This page covers the binding of a 94-residue minibinder to a BON domain-containing protein from the Terrabacteria group. The binder covers a surface made of two neighbouring parts: one face of a target helix, mostly greasy but with an arginine at its edge, and a strand whose exposed backbone can take hydrogen bonds and whose side chains alternate between oily and charged. Everything here, structures and binding outcomes alike, is computed; nothing has been measured.

Target sequence: MPNPRRLYTIRIAGRLGATALSAFPSMACELRGSETVLTGRLEDRSALFGVLAQIEALDLDLVELRCVGSRARSPESGHDHSPDCG

Starting design: SISKEAKEIERELVEFIEKRPIEEAEELIELMESAVEGKIDYDEMEDELNKLIRQNPSFAEIVLIFMLYFELEKEEQEYVLSAMEKELKRRKAR

Computed backbone of the complex, before any changes:
């Protein structure tokens, strides 16, 4: 069973330009239609809080915050550290 | 053996319980209990939390803290939830 807590996605209404995207250096960014999707990893959680702070500071419209891969939760198996890509 | 991270999460969630209308504080605790007890799955919980964000984007930080709460060990989850329930009880007594 894969570890379900690996990625977080943040959806923002609007297409962020290069200057705005530079505020999110630790996130993978994807423009999707009229939205921007930022993706970060669990290990970089301070960056996720920083992203939320930047979203507020830039007055951007946060649409959704999700944990990708946690939809089908599994019982923990006892391994505390799993390197992951997946 | 309560980690620094769990204590920080506890502080943020208890502050939320302290400052919000009692009905909202009760709803958050009920949502957390339902998710911990398996009465709703994680996706249902995320959907409910995202409804809060769409209504008021300023909730994004507390929602992220709530999601981080579920990353904690079971002992730490109980520690945090107990602290939140204690604060709600204290508010109802005044």
């Amino acid at each position: 069973m894969p570890n379900p807590r690996r990625l977080y996605t943040i959806r923002i209404a609007g297409r962020l330009g290069a200057t705005a995207l530079s505020a999110f250096p630790s996130m993978a960014c994807e423009l999707r239609g009229s939205e921007t999707v930022l993706t970060g990893r669990l290990e970089d959680r301070s960056a996720l809080f920083g992203v939320l702070a930047q979203i507020e500071a830039l007055d951007l419209d946060l649409v959704e915050l999700r944990c990708v891969g946690s939809r089908a939760r599994s019982p923990e198996s006892g391994h505390d550290h799993s390197p992951d890509c997946g | 053996s309560i980690s620094k991270e769990a204590k920080e999460i506890e502080r943020e969630l208890v502050e939320f319980i302290e400052k919000r209308p009692i009905e909202e504080a009760e709803e958050l605790i009920e949502l957390m209990e339902s998710a911990v007890e398996g009465k709703i799955d994680y996706d249902e919980m995320e959907d409910e939390l995202n409804k809060l964000i769409r209504q008021n984007p300023s909730f994004a930080e507390i929602v992220l803290i709530f999601m981080l709460y579920f990353e904690l060990e079971k002992e730490e989850q109980e520690y945090v939830l107990s602290a939140m329930e204690k604060e709600l009880k204290r508010r109802k007594a005044r």

On the target helix, the residues that matter are R45, L48, F49 and L52. On the strand they are V63, E64, L65, R66 and C67, with D61 and L62 in the loop just before it and Y8 on a neighbouring strand.

The starting binder meets this surface mainly with its third and fourth helices. On helix 3, E46 and D47 form salt bridges with target R66, D43 pairs with target R71, N50 hydrogen-bonds to the backbone of target L65, and I53 rests against target L62. On helix 4, L64 sits among target Y8, L48, F49, L52 and L65, with A60, E61, I65, M67 and L68 around it, and E71 hydrogen-bonds to target Y8. Helix 1 contributes a salt bridge from E5 to target R45. This design is the first baseline.

## Trial 1: positions 46, 53 and 57

The swaps are E to Q at position 46, I to L at position 53 and P to K at position 57. In the baseline, E46 has a salt bridge with target R66 and a hydrogen bond to the backbone of C67, I53 lies against L62, and P57 has no lasting contact with the target.

Binding of the target by this binder after the three swaps is predicted to improve, so they are kept and form the new baseline. Q46 gives up the salt bridge but keeps its hydrogen bond to the C67 backbone. L53 now reaches E64 as well as L62. K57 gains a salt bridge with target D61 and a hydrogen bond to the backbone of L62. A lysine opposite an aspartate is a natural match, but the three swaps came together and their shares can't be separated.

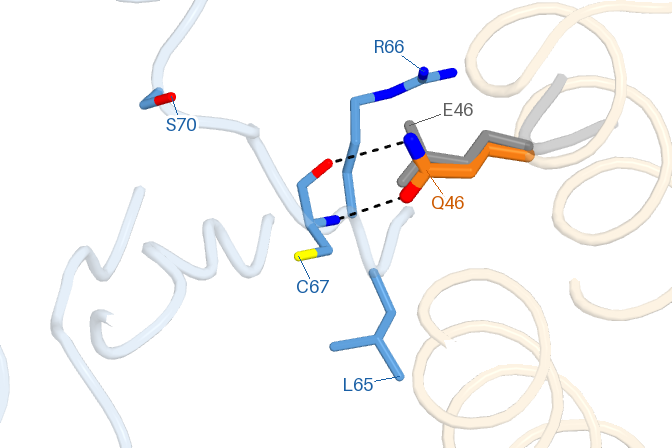
E to Q at position 46, with the old side chain in gray, the new one in orange and target residues L65, R66, C67 and S70 in blue. Each close-up shows one of several predicted models, with close polar atoms joined by dashes; the text counts only contacts that most of the models share.

## Trial 2: position 61

The swap is E to K at position 61, on helix 4. E61 lies against target F49 and L52.

For the E to K variant, we'd expect binding to be on par with the baseline's, and the baseline stays. K61 keeps its contact with F49 and loses the one with L52. Reversing the charge changes little, which suggests that charge at this spot isn't doing much of the work.

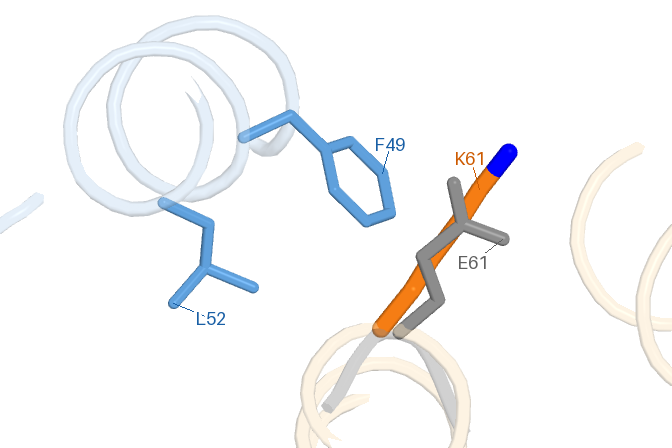
E to K at position 61, shown with target F49 and L52.

## Trial 3: positions 8 and 53

The swaps are E to D at position 8 and L to S at position 53. E8, on helix 1, forms a salt bridge with target R45, while L53 sits against L62 and E64.

Together, when compared with the baseline, these swaps produce much looser predicted binding, and they are dropped. The model no longer settles on a trustworthy placement for the binder, so there are no new contacts to read. Serine is small and polar where leucine offered an oily surface, which may be part of the problem, though the pair doesn't show how much each swap costs.

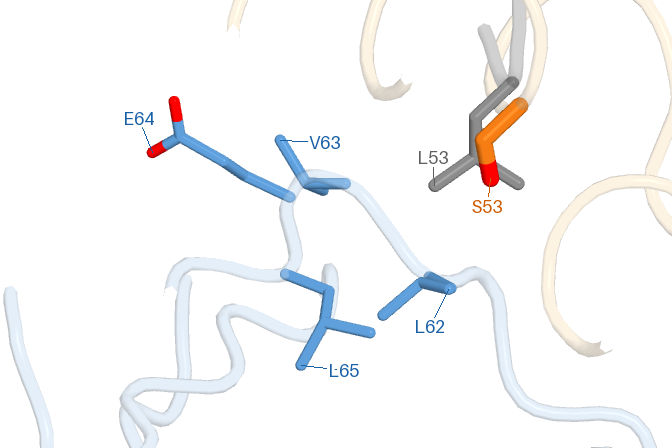
L to S at position 53, shown with target L62, V63, E64 and L65.

## Trial 4: positions 50 and 57

The swaps are N to K at position 50 and K to G at position 57. N50 touches target E64 and hydrogen-bonds to the backbone of L65. K57 holds the salt bridge with D61 and the hydrogen bond to the L62 backbone.

Predicted change in binding for N to K with K to G: a large decrease. The baseline is unchanged. Again the binder has no reliable modelled position. Glycine has no side chain with which to replace lysine's salt bridge, a likely contributor, but the swap at position 50 can't be cleared of blame.

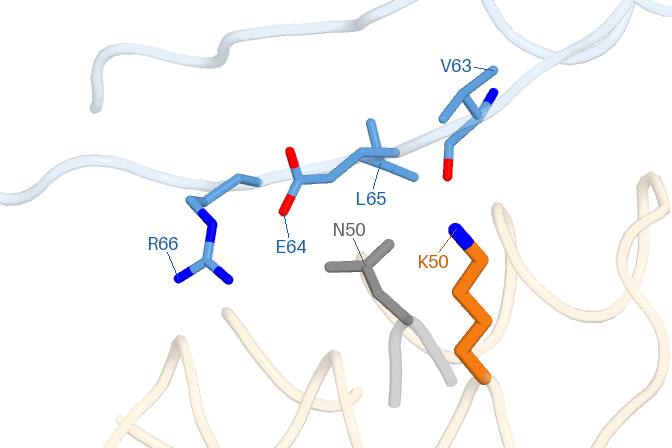
N to K at position 50, laid onto the earlier design's pose, with target V63, E64, L65 and R66.

## Trial 5: positions 54 and 60

The swaps are R to K at position 54 and A to E at position 60. R54 only grazes target V63, and A60 rests against L52.

Binding of the target by this binder after the two swaps is predicted to deteriorate, and the baseline stays. K54 actually gains a hydrogen bond to the V63 backbone, and E60 touches F49. But the binder shifts on the surface, and K57 loses both its salt bridge with D61 and its hydrogen bond to the L62 backbone. Those losses probably outweigh the gains; which swap causes the shift is unclear.

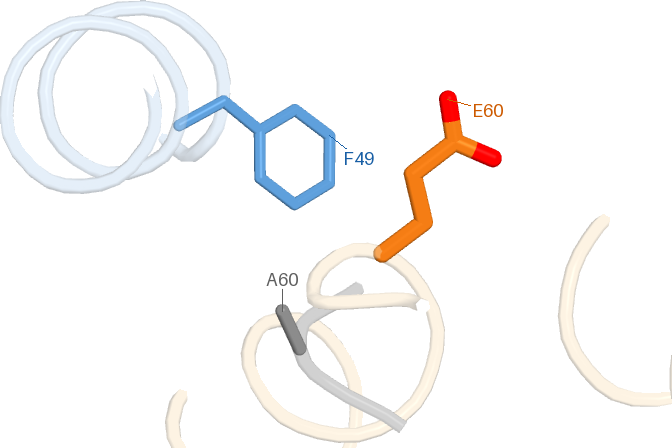
A to E at position 60, with the old binder laid onto the new pose and target F49 drawn.

## Trial 6: position 12

The swap is E to L at position 12, on helix 1. E12 forms a salt bridge with target R45.

For the E to L variant, we'd expect binding to be about equal to the baseline's, so nothing is carried forward. L12 still lies against R45, without the charge pairing. The salt bridge seems to be worth little here, perhaps because leucine's contact with the arginine makes up for it.

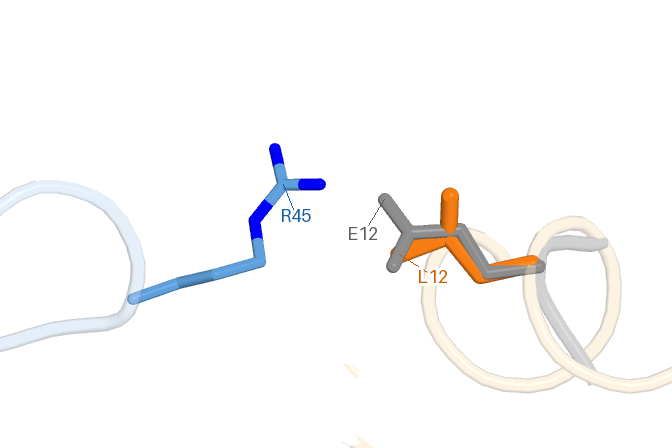
E to L at position 12, with the old binder laid onto the new pose and target R45 drawn.

## Trial 7: positions 42, 53 and 63

The swaps are Y to F at position 42, L to F at position 53 and V to A at position 63. Y42 sits against target C67, L53 against L62 and E64, and V63 makes only light contact with L65.

In the binder, this trio produces looser predicted binding than the baseline, which stays in place. F42 keeps the C67 contact. F53 trades E64 for V63 while holding on to L62, and A63 no longer reaches the target. The smaller alanine and the bulkier phenylalanine are both plausible causes, and this trial alone can't choose between them.

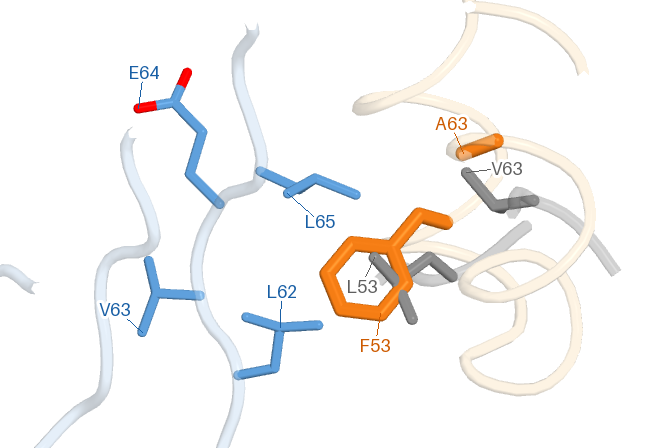
L to F at position 53 and V to A at position 63, shown with target L62, V63, E64 and L65.

## Trial 8: positions 5 and 71

The swaps are E to M at position 5 and E to D at position 71. In the current baseline E5 is only loosely in touch with target R45, and E71 lies against R6.

Predicted change in binding for E to M with E to D: a decrease. The baseline stays. D71 picks up a salt bridge with R6, while M5 loses touch with the target. The binder also shifts, and K57 once more loses its contacts with D61 and the L62 backbone, as does Y42 with C67. The new salt bridge probably doesn't repay those losses.

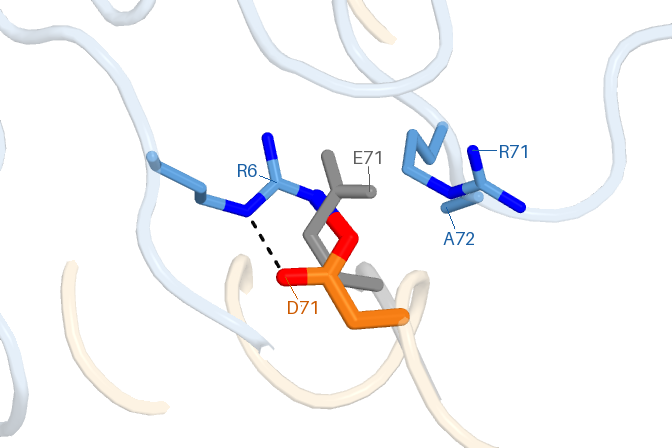
E to D at position 71, with the old binder laid onto the new pose and target R6, R71 and A72 drawn.

## Trial 9: position 53

The swap is L to F at position 53, this time alone. L53 lies against target L62 and E64.

Binding of the target by this binder after the swap is predicted to deteriorate, and leucine stays in the baseline. F53 keeps L62, loses E64 and touches V63 instead. Phenylalanine is just as oily as leucine, so the likelier trouble is its larger, flat ring. With no other swap involved, the penalty belongs to this position, and it may account for some of the loss in trial 7.

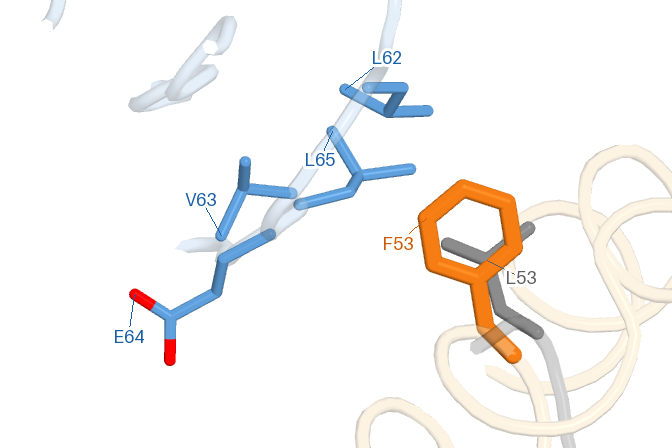
L to F at position 53, shown with target L62, V63, E64 and L65.

## Trial 10: positions 46, 50 and 64

The swaps are Q to L at position 46, N to I at position 50 and L to I at position 64. Q46 and N50 hydrogen-bond to the target backbone at C67 and L65 respectively. L64 sits among L48, F49, L52 and L65.

For this triple variant, we'd expect binding to be much weaker than the baseline's, and it is set aside. No dependable pose comes out of the model. Leucine and isoleucine side chains can't form the hydrogen bonds that Q46 and N50 provide, which is the plainest likely reason. The part played by position 64 is unknown.

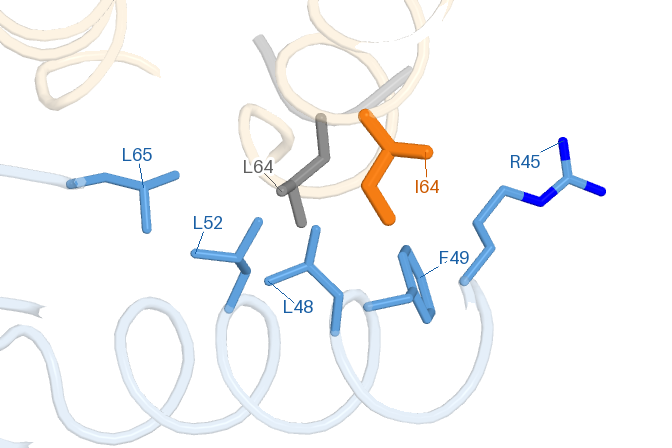
L to I at position 64, shown with target R45, L48, F49, L52 and L65.

## Trial 11: positions 12 and 43

The swaps are E to Y at position 12 and D to E at position 43. E12 has its salt bridge with target R45, and D43 has one with R66.

The two swaps, when compared with the baseline, produce equivalent predicted binding, and the baseline stays. Y12 makes light contact with R45 and F49, and E43 is left only brushing R66. Two salt bridges weaken at no visible cost, so neither appears essential while the rest of the interface holds.

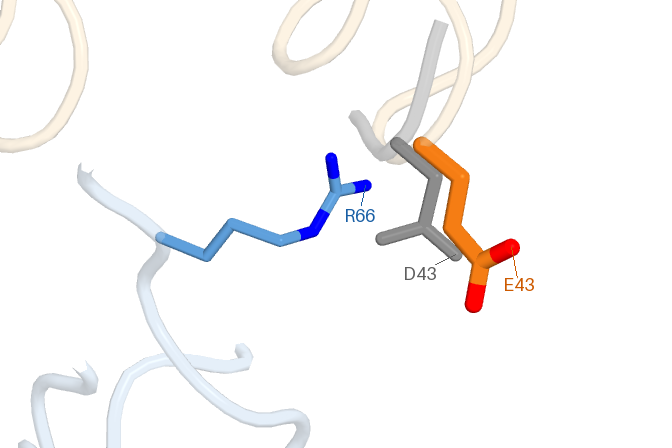
D to E at position 43, with the old binder laid onto the new pose and target R66 drawn.

## Trial 12: positions 9, 46 and 53

The swaps are I to L at position 9, Q to K at position 46 and L to F at position 53. I9 is just within reach of target R45, Q46 touches R66 and C67 and hydrogen-bonds to the C67 backbone, and L53 lies against L62 and E64.

Predicted change in binding for the three together: a large decrease. They are not kept. The model gives no reliable placement. Phenylalanine at position 53 is already costly alone, but the drop here is larger. Lysine at position 46 would put a positive charge near target R66, a likely source of repulsion.

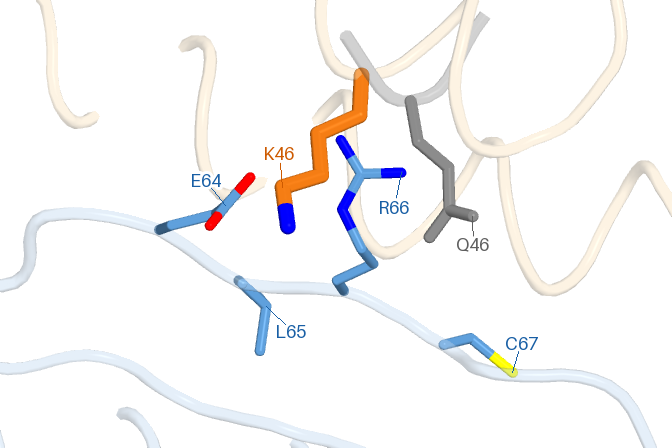
Q to K at position 46, laid onto the earlier design's pose, with target E64, L65, R66 and C67.

## Trial 13: position 61

The swap is E to D at position 61. E61 lies against target F49 and L52.

Binding of the target by this binder after the swap is predicted to remain comparable, and the baseline stays. D61 of the binder keeps F49, loses L52 and comes close to target E56, a like charge. K57 also loses its hydrogen bond to the L62 backbone, though not its salt bridge. As with lysine here, the F49 contact survives, which may be why little changes.

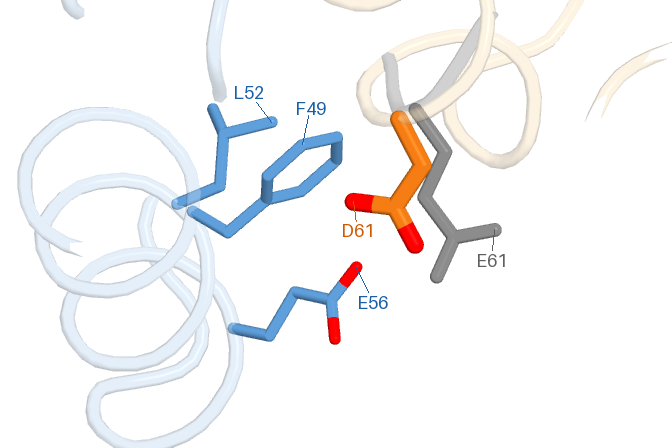
E to D at position 61, with the old binder laid onto the new pose and target F49, L52 and E56 drawn.

## Trial 14: positions 8, 53 and 67

The swaps are E to S at position 8, L to K at position 53 and M to V at position 67. E8 pairs with target R45, L53 sits against L62 and E64, and M67 touches Y8, L65, R66 and C67.

For this variant, we'd expect binding to be far weaker than the baseline's, and the baseline stays. No trustworthy pose is left to inspect. The swaps remove a charge partner for R45, put a charge in an oily spot and shorten a side chain with many contacts. Any of these could hurt, and the trial doesn't rank them.

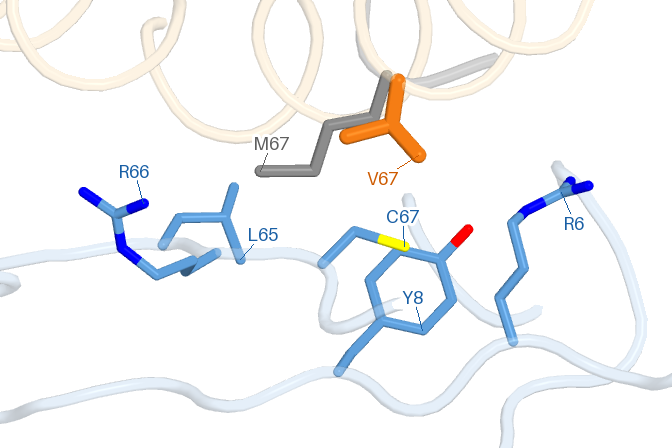
M to V at position 67, laid onto the earlier design's pose, with target R6, Y8, L65, R66 and C67.

## Trial 15: positions 43 and 63

The swaps are D to Q at position 43 and V to I at position 63. D43 forms a salt bridge with target R66, and V63 lightly touches L65.

This pair of swaps, when compared with the baseline, produces equivalent predicted binding, so the baseline is unchanged. Q43 keeps only a faint contact with R66, I63 has no lasting one, and L68 moves off L48. Glutamine has no charge to offer the arginine, so this salt bridge again looks dispensable.

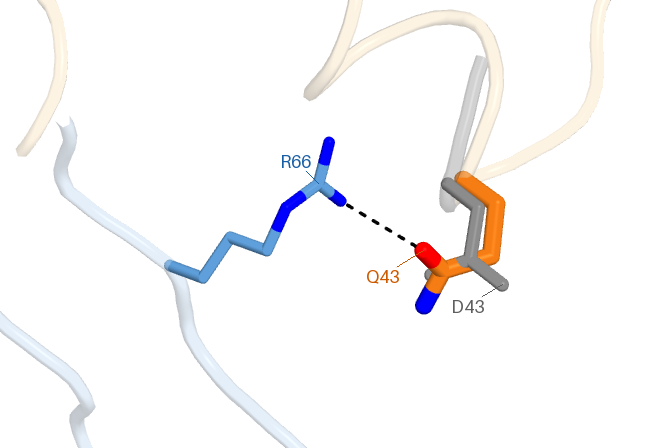
D to Q at position 43, shown with target R66.

## Trial 16: positions 8, 47 and 53

The swaps are E to P at position 8, D to E at position 47 and L to S at position 53. E8 pairs with target R45, D47 pairs with R66, and L53 lies against L62 and E64.

Predicted change in binding for the three together: a large decrease. The baseline stays. The binder has no dependable position in the model. Proline tends to disrupt helices, and serine again removes the oily side chain at position 53. The milder D to E swap can't be judged in this company.

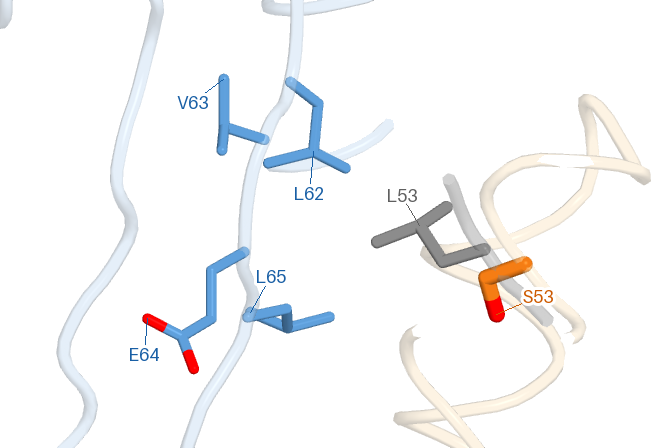
L to S at position 53, laid onto the earlier design's pose, with target L62, V63, E64 and L65.

## Trial 17: positions 12 and 71

The swaps are E to D at position 12 and E to Q at position 71. E12 has its salt bridge with target R45, and E71 lies against R6.

Binding of the target by this binder after the two swaps is predicted to improve, and both go into the new baseline. D12 keeps the salt bridge with R45. Q71 stays against R6 and adds a hydrogen bond to Y8, while R54 now rests against V63. The added polar contact may help, but the swaps weren't tried separately.

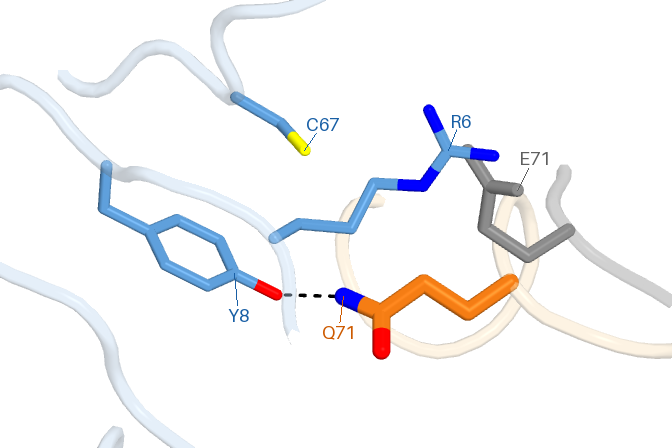
E to Q at position 71, shown with target R6, Y8 and C67.

## Trial 18: positions 43, 50 and 53

The swaps are D to W at position 43, N to I at position 50 and L to R at position 53. D43 now has a salt bridge and a backbone hydrogen bond to target R66, a side-chain hydrogen bond to the backbone of R71, and contact with S70 and R71. N50 and L53 hold their usual contacts.

For the triple variant, we'd expect binding to be much weaker than the baseline's, and it is dropped. The modelled pose can't be relied on. Isoleucine can't replace N50's side-chain hydrogen bond, and arginine brings charge to an oily spot; both probably contribute.

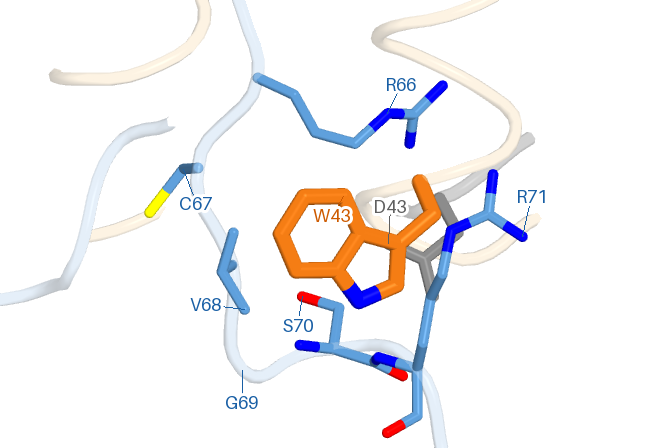
D to W at position 43, laid onto the earlier design's pose, with target R66, C67, V68, G69, S70 and R71.

## Trial 19: position 64

The swap is L to G at position 64. L64 sits among target L48, F49, L52 and L65, the broadest oily contact on helix 4.

L to G in the binder, when compared with the baseline, produces tighter predicted binding, and the swap is kept. G64 has only faint contact with the same four residues, and A60 loses L52. Y42 gains a hydrogen bond to the C67 backbone. That one gain hardly explains the result, and the contacts offer no clear reason. Glycine often destabilises helices, so this swap deserves extra caution.

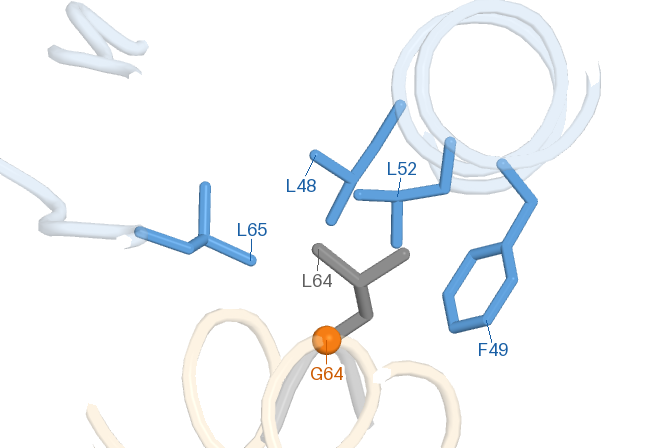
L to G at position 64, shown with target L48, F49, L52 and L65.

## Where the design ends up

The design from trial 19 is the overall best, with predicted binding far stronger than the starting design's. It carries Q46, L53, K57, D12, Q71 and G64.

Final design: SISKEAKEIERDLVEFIEKRPIEEAEELIELMESAVEGKIDYDEMQDELNKLLRQNKSFAEIVGIFMLYFQLEKEEQEYVLSAMEKELKRRKAR

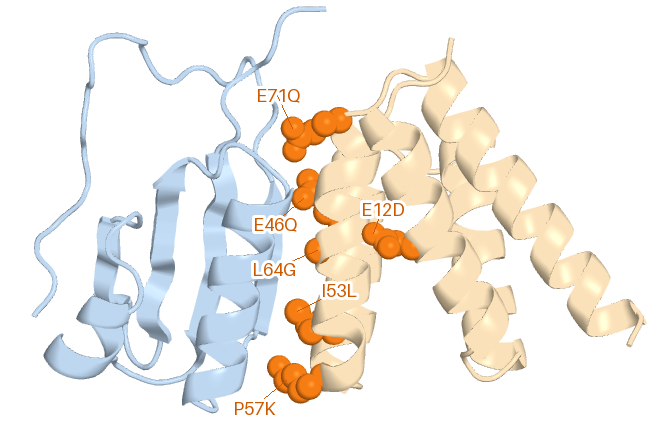
The whole final complex, with the target in pale blue, the binder in pale orange and the side chains that differ from the start as orange spheres.

## What this target wants from a binder

The predictions favor a helix that runs along the target strand and satisfies its backbone. N50 and Q46 do this at L65 and C67, and both want a side chain that can hydrogen-bond. Every replacement tried for N50, and both tried for Q46, came with a large predicted loss, though always alongside other swaps.

Position 53 wants leucine, lying against L62 and E64. Phenylalanine is worse on its own, and serine, lysine and arginine appear only in combinations that fail badly in the model. Position 57 favors lysine, facing D61 and the L62 backbone. Both trials in which the binder shifts and loses those two contacts are predicted to bind less well.

Around the target's arginines, acidic residues fit, but not all are needed. Positions 12 and 43 tolerate several replacements, and position 61 accepts either charge while it stays against F49. Position 8 is less certain: all its replacements sit in badly failing combinations, always with a change at position 53. Glutamine at position 71 reaches Y8 and looks favorable, though it was tested only together with D12.

The predictions advise against polar or charged side chains at position 53, oily ones where the strand backbone needs a partner, and any change that pulls K57 away from D61. Glycine at position 64 is favored by the model but unexplained, so it's a result to test, not a rule to copy.